Minibinder designs against a response regulator receiver

An aspartate sits among the leucines, valine and isoleucine of one helix in the target, a response regulator receiver from Methanosarcinaceae. Facing this surface is a three-helix minibinder of 64 residues.

Target sequence: MPEILIVEDNLLNLVIEADLLKSCGYDPKKAKNGFEALEVLSKVKVDLVLMDMELPKMHGLELLQRIKCNPETQGIRVVAVTGHCDPESEQEFLKAGCHAVLSKPINFDLFGAQVKEFLTATNSPG

Starting binder sequence: HLSPRLRRKRAYVQKLDGRRAESLWGDLLERYEENAGSDQDEDFRIALEMFREQIAEAKRTGKN

All structures and outcomes here come from computational prediction, not from experiment. Each design makes replacements in the parent sequence, the best binder so far, and is compared with it.

1. On the binder's first helix, Tyr12 touches target Ile16, Leu20 and Phe108 and hydrogen-bonds to Asp19; on its second, Arg31 lies against target Lys30. Do arginine in place of Tyr12 and glutamate in place of Arg31 strengthen or weaken the complex? They are predicted to weaken it greatly, and no reliable binding position emerges. Losing the aromatic ring may outweigh any benefit from an opposite charge near Lys30.

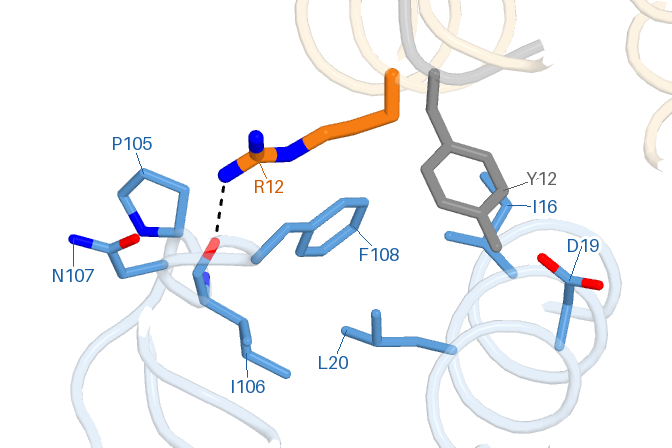
Arginine (orange) in place of Tyr12 (gray), with target Ile16, Asp19, Leu20, Phe108 and neighbors (blue). Each close-up shows one of several predicted models, with close polar atoms joined by dashes; the discussion ignores those that don't recur across predictions.

2. Binder Asp27 forms a salt bridge with target Lys30. Does a design with glutamine in place of Asp27 and glycine in place of Tyr12 retain less affinity than the parent sequence? Yes, far less is predicted. Its placement is uncertain, plausibly because glycine removes the tyrosine's contacts and loosens the helix, though the lost charge could also matter.

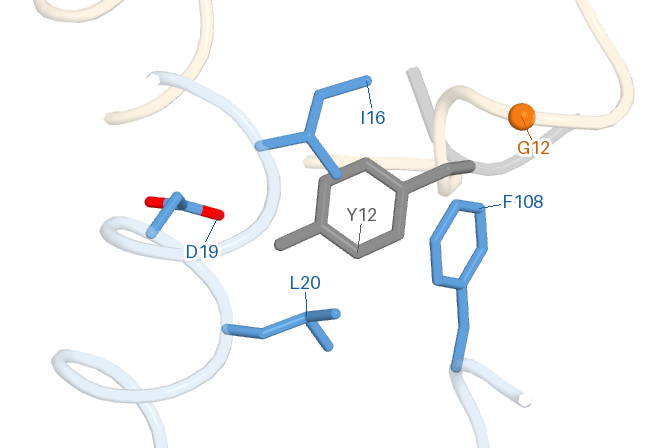
Glycine in place of Tyr12, overlaid on the parent pose with target Ile16, Asp19, Leu20 and Phe108.

3. Phe51, on the binder's third helix, rests against target Leu12. Is aspartate in place of Phe51 a gain, a loss or a wash? A large predicted loss. No convincing complex forms, probably because a carboxylate is costly to bury beside a leucine.

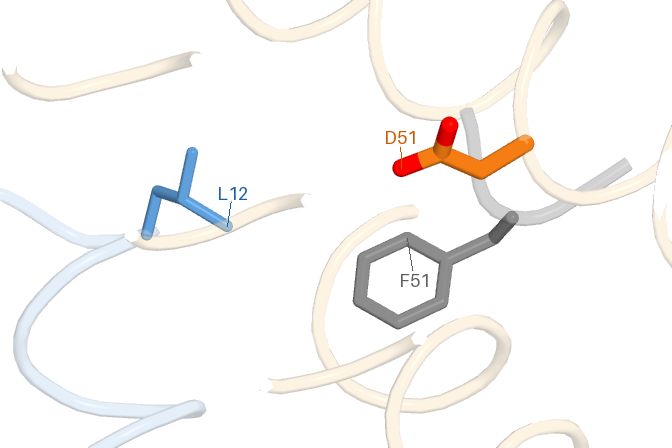
Aspartate in place of Phe51, overlaid on the parent pose with target Leu12.

4. Binder Leu28 also touches target Leu12. Do isoleucine in place of Leu28 and phenylalanine in place of Tyr12 tighten or loosen binding? They loosen predicted binding sharply, leaving no dependable pose. Phenylalanine lacks the hydroxyl that bonds to target Asp19, and isoleucine branches closer to the backbone; either could be responsible.

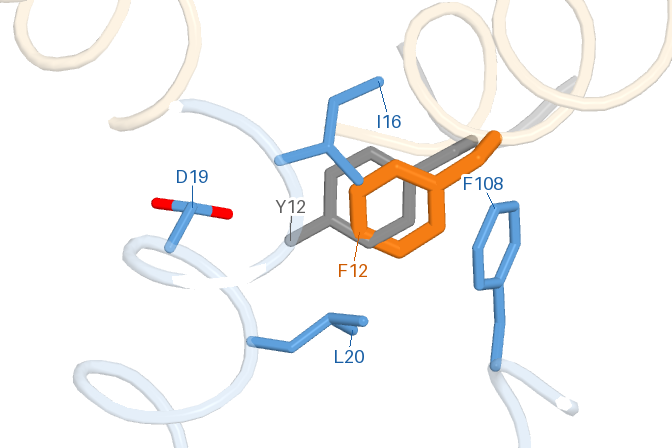
Phenylalanine in place of Tyr12, with target Ile16, Asp19, Leu20 and Phe108.

5. Binder Arg5 has no stable target contact, while Arg31 sits against the like-charged target Lys30. With glutamine in place of Arg5 and methionine in place of Arg31, is affinity lower? No, it is predicted to be much higher, and both replacements carry forward. Gln5 grazes target Pro105, Met31 meets target Leu11, Leu14 and Lys30, and binder Glu34 gains a salt bridge with target Lys32. Trading repulsion for nonpolar packing probably helps, although neither replacement is tested alone.

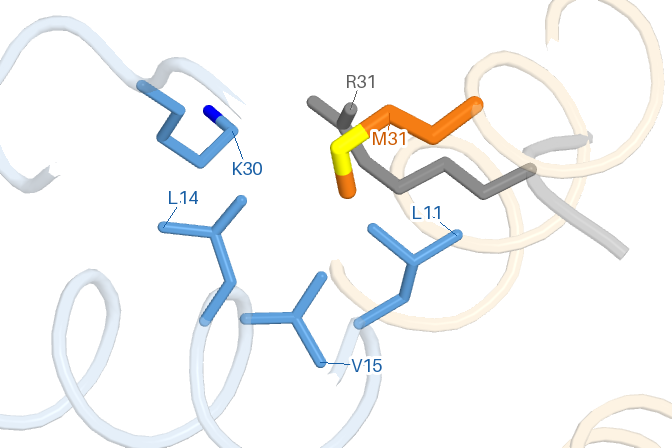
Methionine in place of Arg31, with target Leu11, Leu14, Val15 and Lys30.

6. Binder Met31 now lies against target Leu11, and Ala47 against target Leu12. Do tryptophan in place of Met31 and leucine in place of Ala47 bring a gain, a loss or neither? A heavy computed loss. The binder finds no clear position, suggesting that the added bulk crowds these leucines.

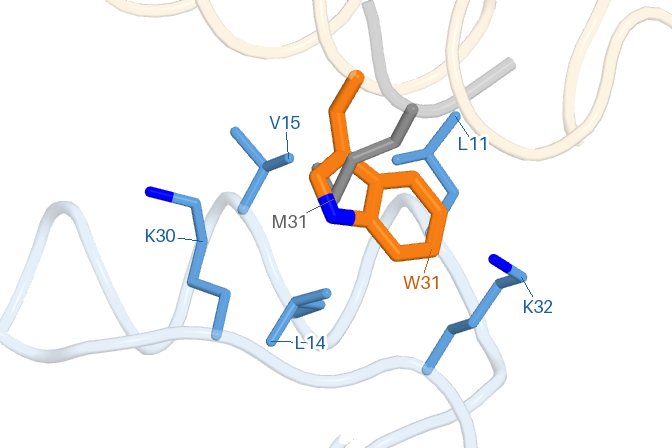
Tryptophan in place of Met31, with target Leu11, Leu14, Val15, Lys30 and Lys32.

7. Binder Gln5 brushes target Pro105, while Lys9 touches target Leu12 and Ile16 and hydrogen-bonds to Asn13. Do leucine in place of Gln5 and isoleucine in place of Lys9 strengthen or weaken the complex? Neither, by prediction, so the parent sequence stays. Leu5 reaches target Leu12 and Asn13, and Ile9 keeps the packing without the hydrogen bond. Binder Tyr12 loses some packing, so gains and losses may cancel.

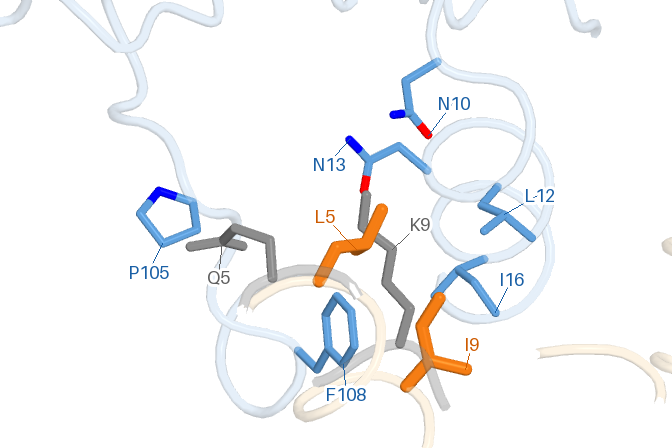
Isoleucine in place of Lys9 and leucine in place of Gln5, with target Leu12, Asn13, Ile16, Pro105 and neighbors.

8. Does tyrosine in place of Lys9, that same partner of target Asn13, leave less affinity? Yes, less is predicted. Tyr9 keeps the hydrogen bond and reaches target Phe108, but binder Glu34 loses its salt bridge, and Leu28 and Met31 each lose some packing. Accommodating the ring may disturb the second helix's fit.

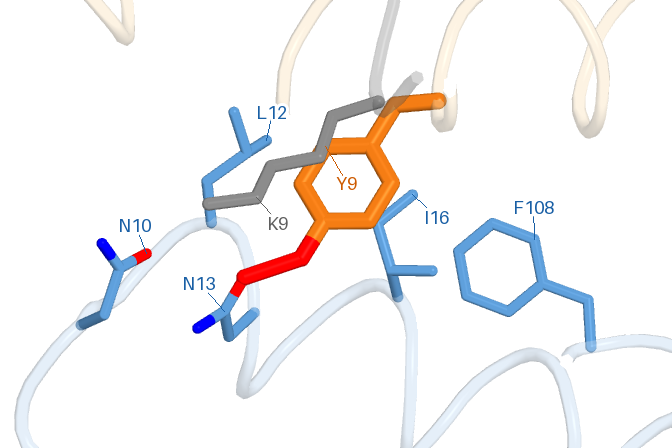
Tyrosine in place of Lys9, with target Asn10, Leu12, Asn13, Ile16 and Phe108.

9. Binder Met50 contacts target Leu12. Is tryptophan in place of Met50 a gain, a loss or a wash? A predicted loss. Trp50 still touches that leucine, and binder Leu28 joins it, so the contacts do not explain the decline.

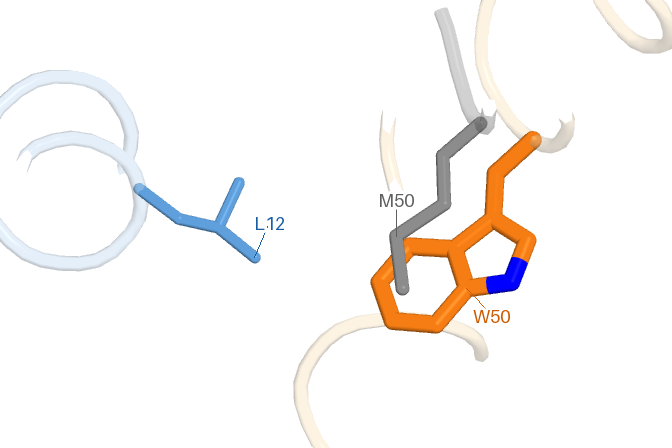
Tryptophan in place of Met50, with target Leu12.

10. Binder Phe51 now touches target Leu12 and Val15. Does valine in place of Phe51 make the complex stronger or weaker? Much stronger in the prediction, and this becomes the parent sequence. Val51 has no lasting target contact, but binder Lys9 settles against target Asn13, and Tyr12 gains a hydrogen bond to the backbone of target Leu20. A smaller side chain may let the helices seat better, provided it stays nonpolar, unlike the earlier aspartate.

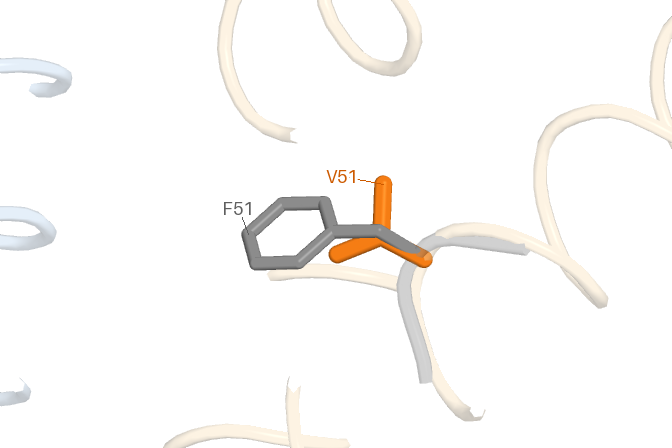
Valine in place of Phe51, with the old binder overlaid on the new pose.

11. Binder Leu24 touches target Ile16 and Asp19, and Phe44 covers target Leu11 and Leu12. Does affinity fall with valine in place of Leu24 and tryptophan in place of Phe44? Yes, predicted affinity falls steeply. Val24 trades target Ile16 for Val15, Trp44 touches only Leu11, and binder Tyr12 loses its bond to the target backbone. Shortening one side chain while enlarging the other may unseat the binder.

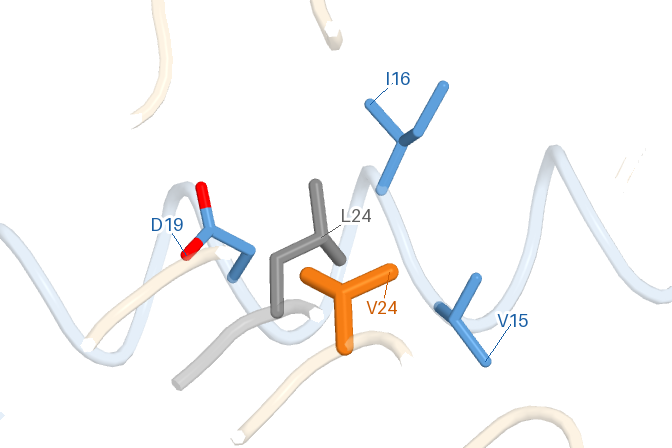
Valine in place of Leu24, with target Val15, Ile16 and Asp19.

12. Binder Asn35 hydrogen-bonds to target Lys32 and, like Phe44, touches target Leu11. Are glutamine in place of Asn35 and isoleucine in place of Phe44 a gain, a loss or a wash? A modelled loss. Gln35 touches both partners without the hydrogen bond, and Ile44 no longer reaches target Leu12. Either missing interaction could account for it.

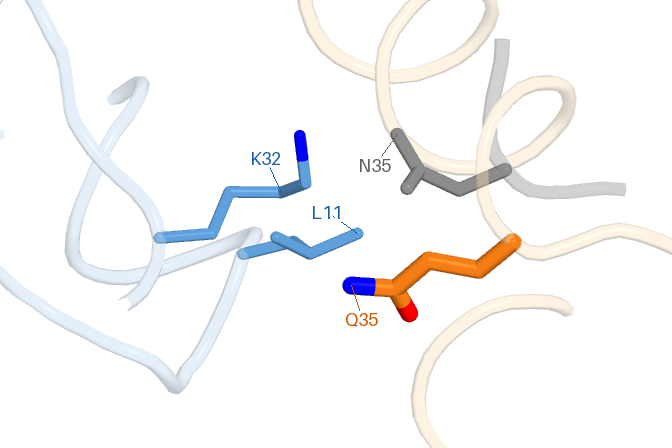
Glutamine in place of Asn35, with target Leu11 and Lys32.

13. Binder Arg8 lies against target Pro105 and Phe108 and bonds to the Ile106 backbone, while Lys9 bonds to target Asn13. Do phenylalanine in place of Arg8 and tyrosine in place of Lys9 strengthen or weaken binding? They are predicted to weaken it. Phe8 covers the same loop plus target Ile16, and Tyr9 touches target Leu12 and Ile16. Both hydrogen bonds disappear, and packing apparently cannot compensate.

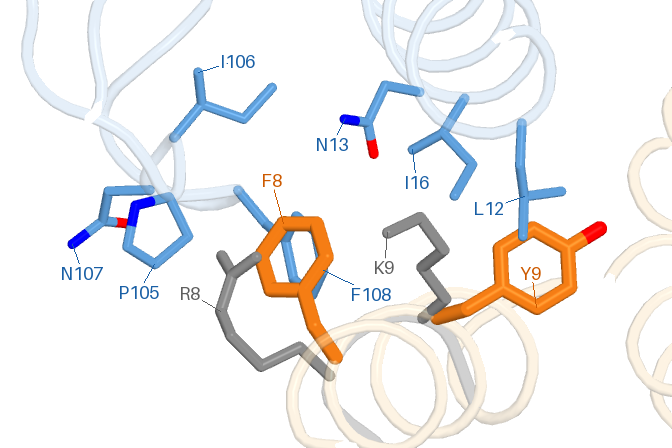
Phenylalanine in place of Arg8 and tyrosine in place of Lys9, with target Asn13, Ile16, Pro105, Ile106, Phe108 and neighbors.

14. Binder Leu28 now rests on target Val15. Does a design with lysine in place of Leu28 retain less affinity? Yes, much less is expected. No trustworthy pose remains, likely because a charge enters a nonpolar part of the interface.

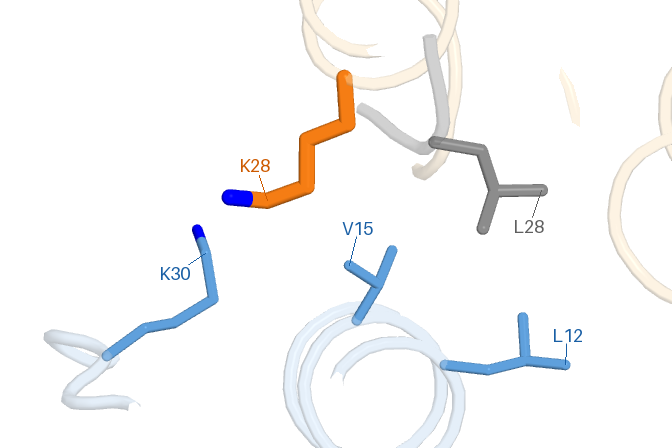
Lysine in place of Leu28, overlaid on the parent pose with target Leu12, Val15 and Lys30.

15. Binder Lys9 contacts target Leu12, Asn13 and Ile16, and Phe44 spans target Leu11 and Leu12. Are threonine in place of Lys9 and methionine in place of Phe44 a gain, a loss or a wash? A predicted gain, and both enter the parent sequence. Thr9 touches only Leu12, Met44 keeps both leucines, and binder Gln5 now hydrogen-bonds to target Asn10 and Asn13. Threonine may make room for Gln5 while flexible methionine fits around the leucines, but their contributions cannot be separated.

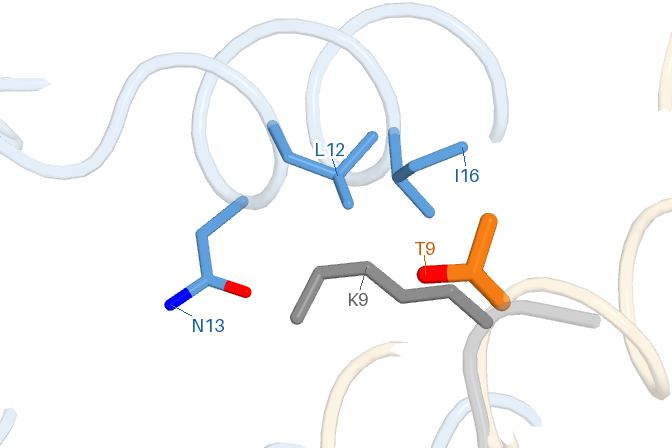
Threonine in place of Lys9, with target Leu12, Asn13 and Ile16.

16. Binder Asp27 now pairs with target Lys22, close to the like-charged Asp19. Do tyrosine in place of Asp27 and isoleucine in place of the leucine-spanning Met44 strengthen or weaken the complex? They weaken the modelled complex. Tyr27 lies on target Ala18, Asp19 and Lys22 but cannot form a salt bridge, and Ile44 again misses target Leu12. These losses may outweigh the relief from repulsion.

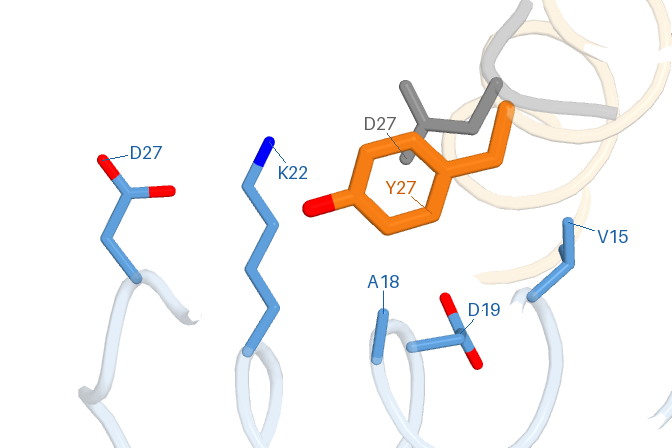
Tyrosine in place of binder Asp27, with target Val15, Ala18, Asp19 and Lys22 among the residues drawn.

17. Binder Leu24 contacts target Ile16 and Asp19, and Ala47 contacts target Leu12. Is less affinity retained with glutamate in place of Leu24 and valine in place of Ala47? Yes, far less by prediction. Val47 keeps its contact, but the binder shifts, Glu24 has no consistent partner, and Gln5 loses its hydrogen bonds. Repulsion between Glu24 and target Asp19 is a plausible cause, though extra bulk at position 47 may contribute.

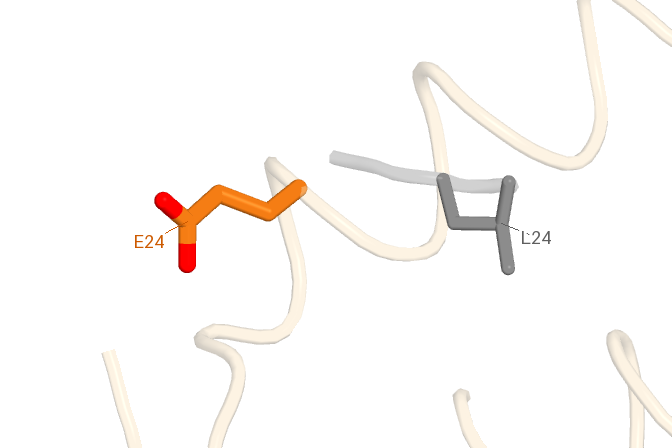
Glutamate in place of Leu24, with the old binder overlaid on the new pose.

18. Binder Tyr12 and Arg20 both hold target Asp19, by a hydrogen bond and a salt bridge respectively. Are valine in place of Tyr12 and glutamine in place of Arg20 a gain, a loss or a wash? A computed loss. Val12 touches only target Phe108, and Gln20 makes no regular contact. Leaving Asp19 without these partners, along with reduced packing, probably explains it.

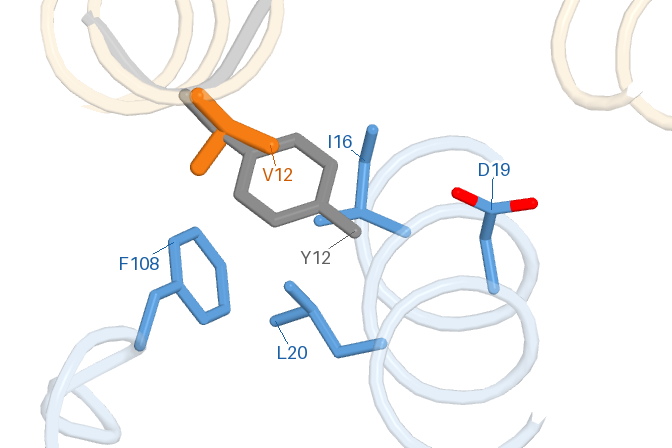
Valine in place of Tyr12, with target Ile16, Asp19, Leu20 and Phe108.

Design 15 is the best overall and is predicted to bind far better than the start. It carries glutamine in place of Arg5, threonine in place of Lys9, methionine in place of both Arg31 and Phe44, and valine in place of Phe51.

Final binder sequence: HLSPQLRRTRAYVQKLDGRRAESLWGDLLEMYEENAGSDQDEDMRIALEMVREQIAEAKRTGKN

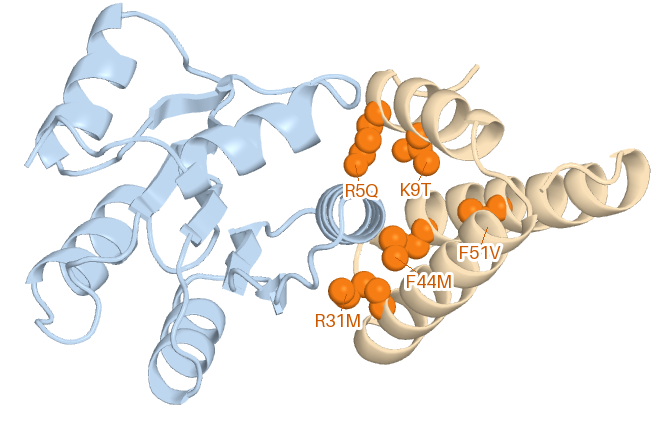
The final complex, with the target pale blue, the binder pale orange and side chains that differ from the start as orange spheres.

What does this target want from a binder? The predictions favor a closely fitted nonpolar surface over target Leu11, Leu12, Val15 and Ile16. On the binder, that means leucines at 24 and 28, flexible methionines at 31 and 44, and alanine at 47, with a compact nonpolar residue at 51. Position 44 fares best in designs where it reaches both target leucines.

Around that surface, they favor specific polar partners. Binder Tyr12 supplies a ring and a hydroxyl, joining Arg20 at target Asp19. Binder Arg8 bonds to the backbone of target Ile106, and Asp27 pairs with target Lys22. Binder Gln5, beside a short Thr9, reaches target Asn10 and Asn13.

The predictions disfavor charge at binder positions 24, 28 and 51, tyrosine at 9, tryptophan at 31, 44 or 50, and a positive side chain against target Lys30. Several of these preferences rest on paired replacements, so the clearest are those tested alone, at positions 9, 28, 50 and 51.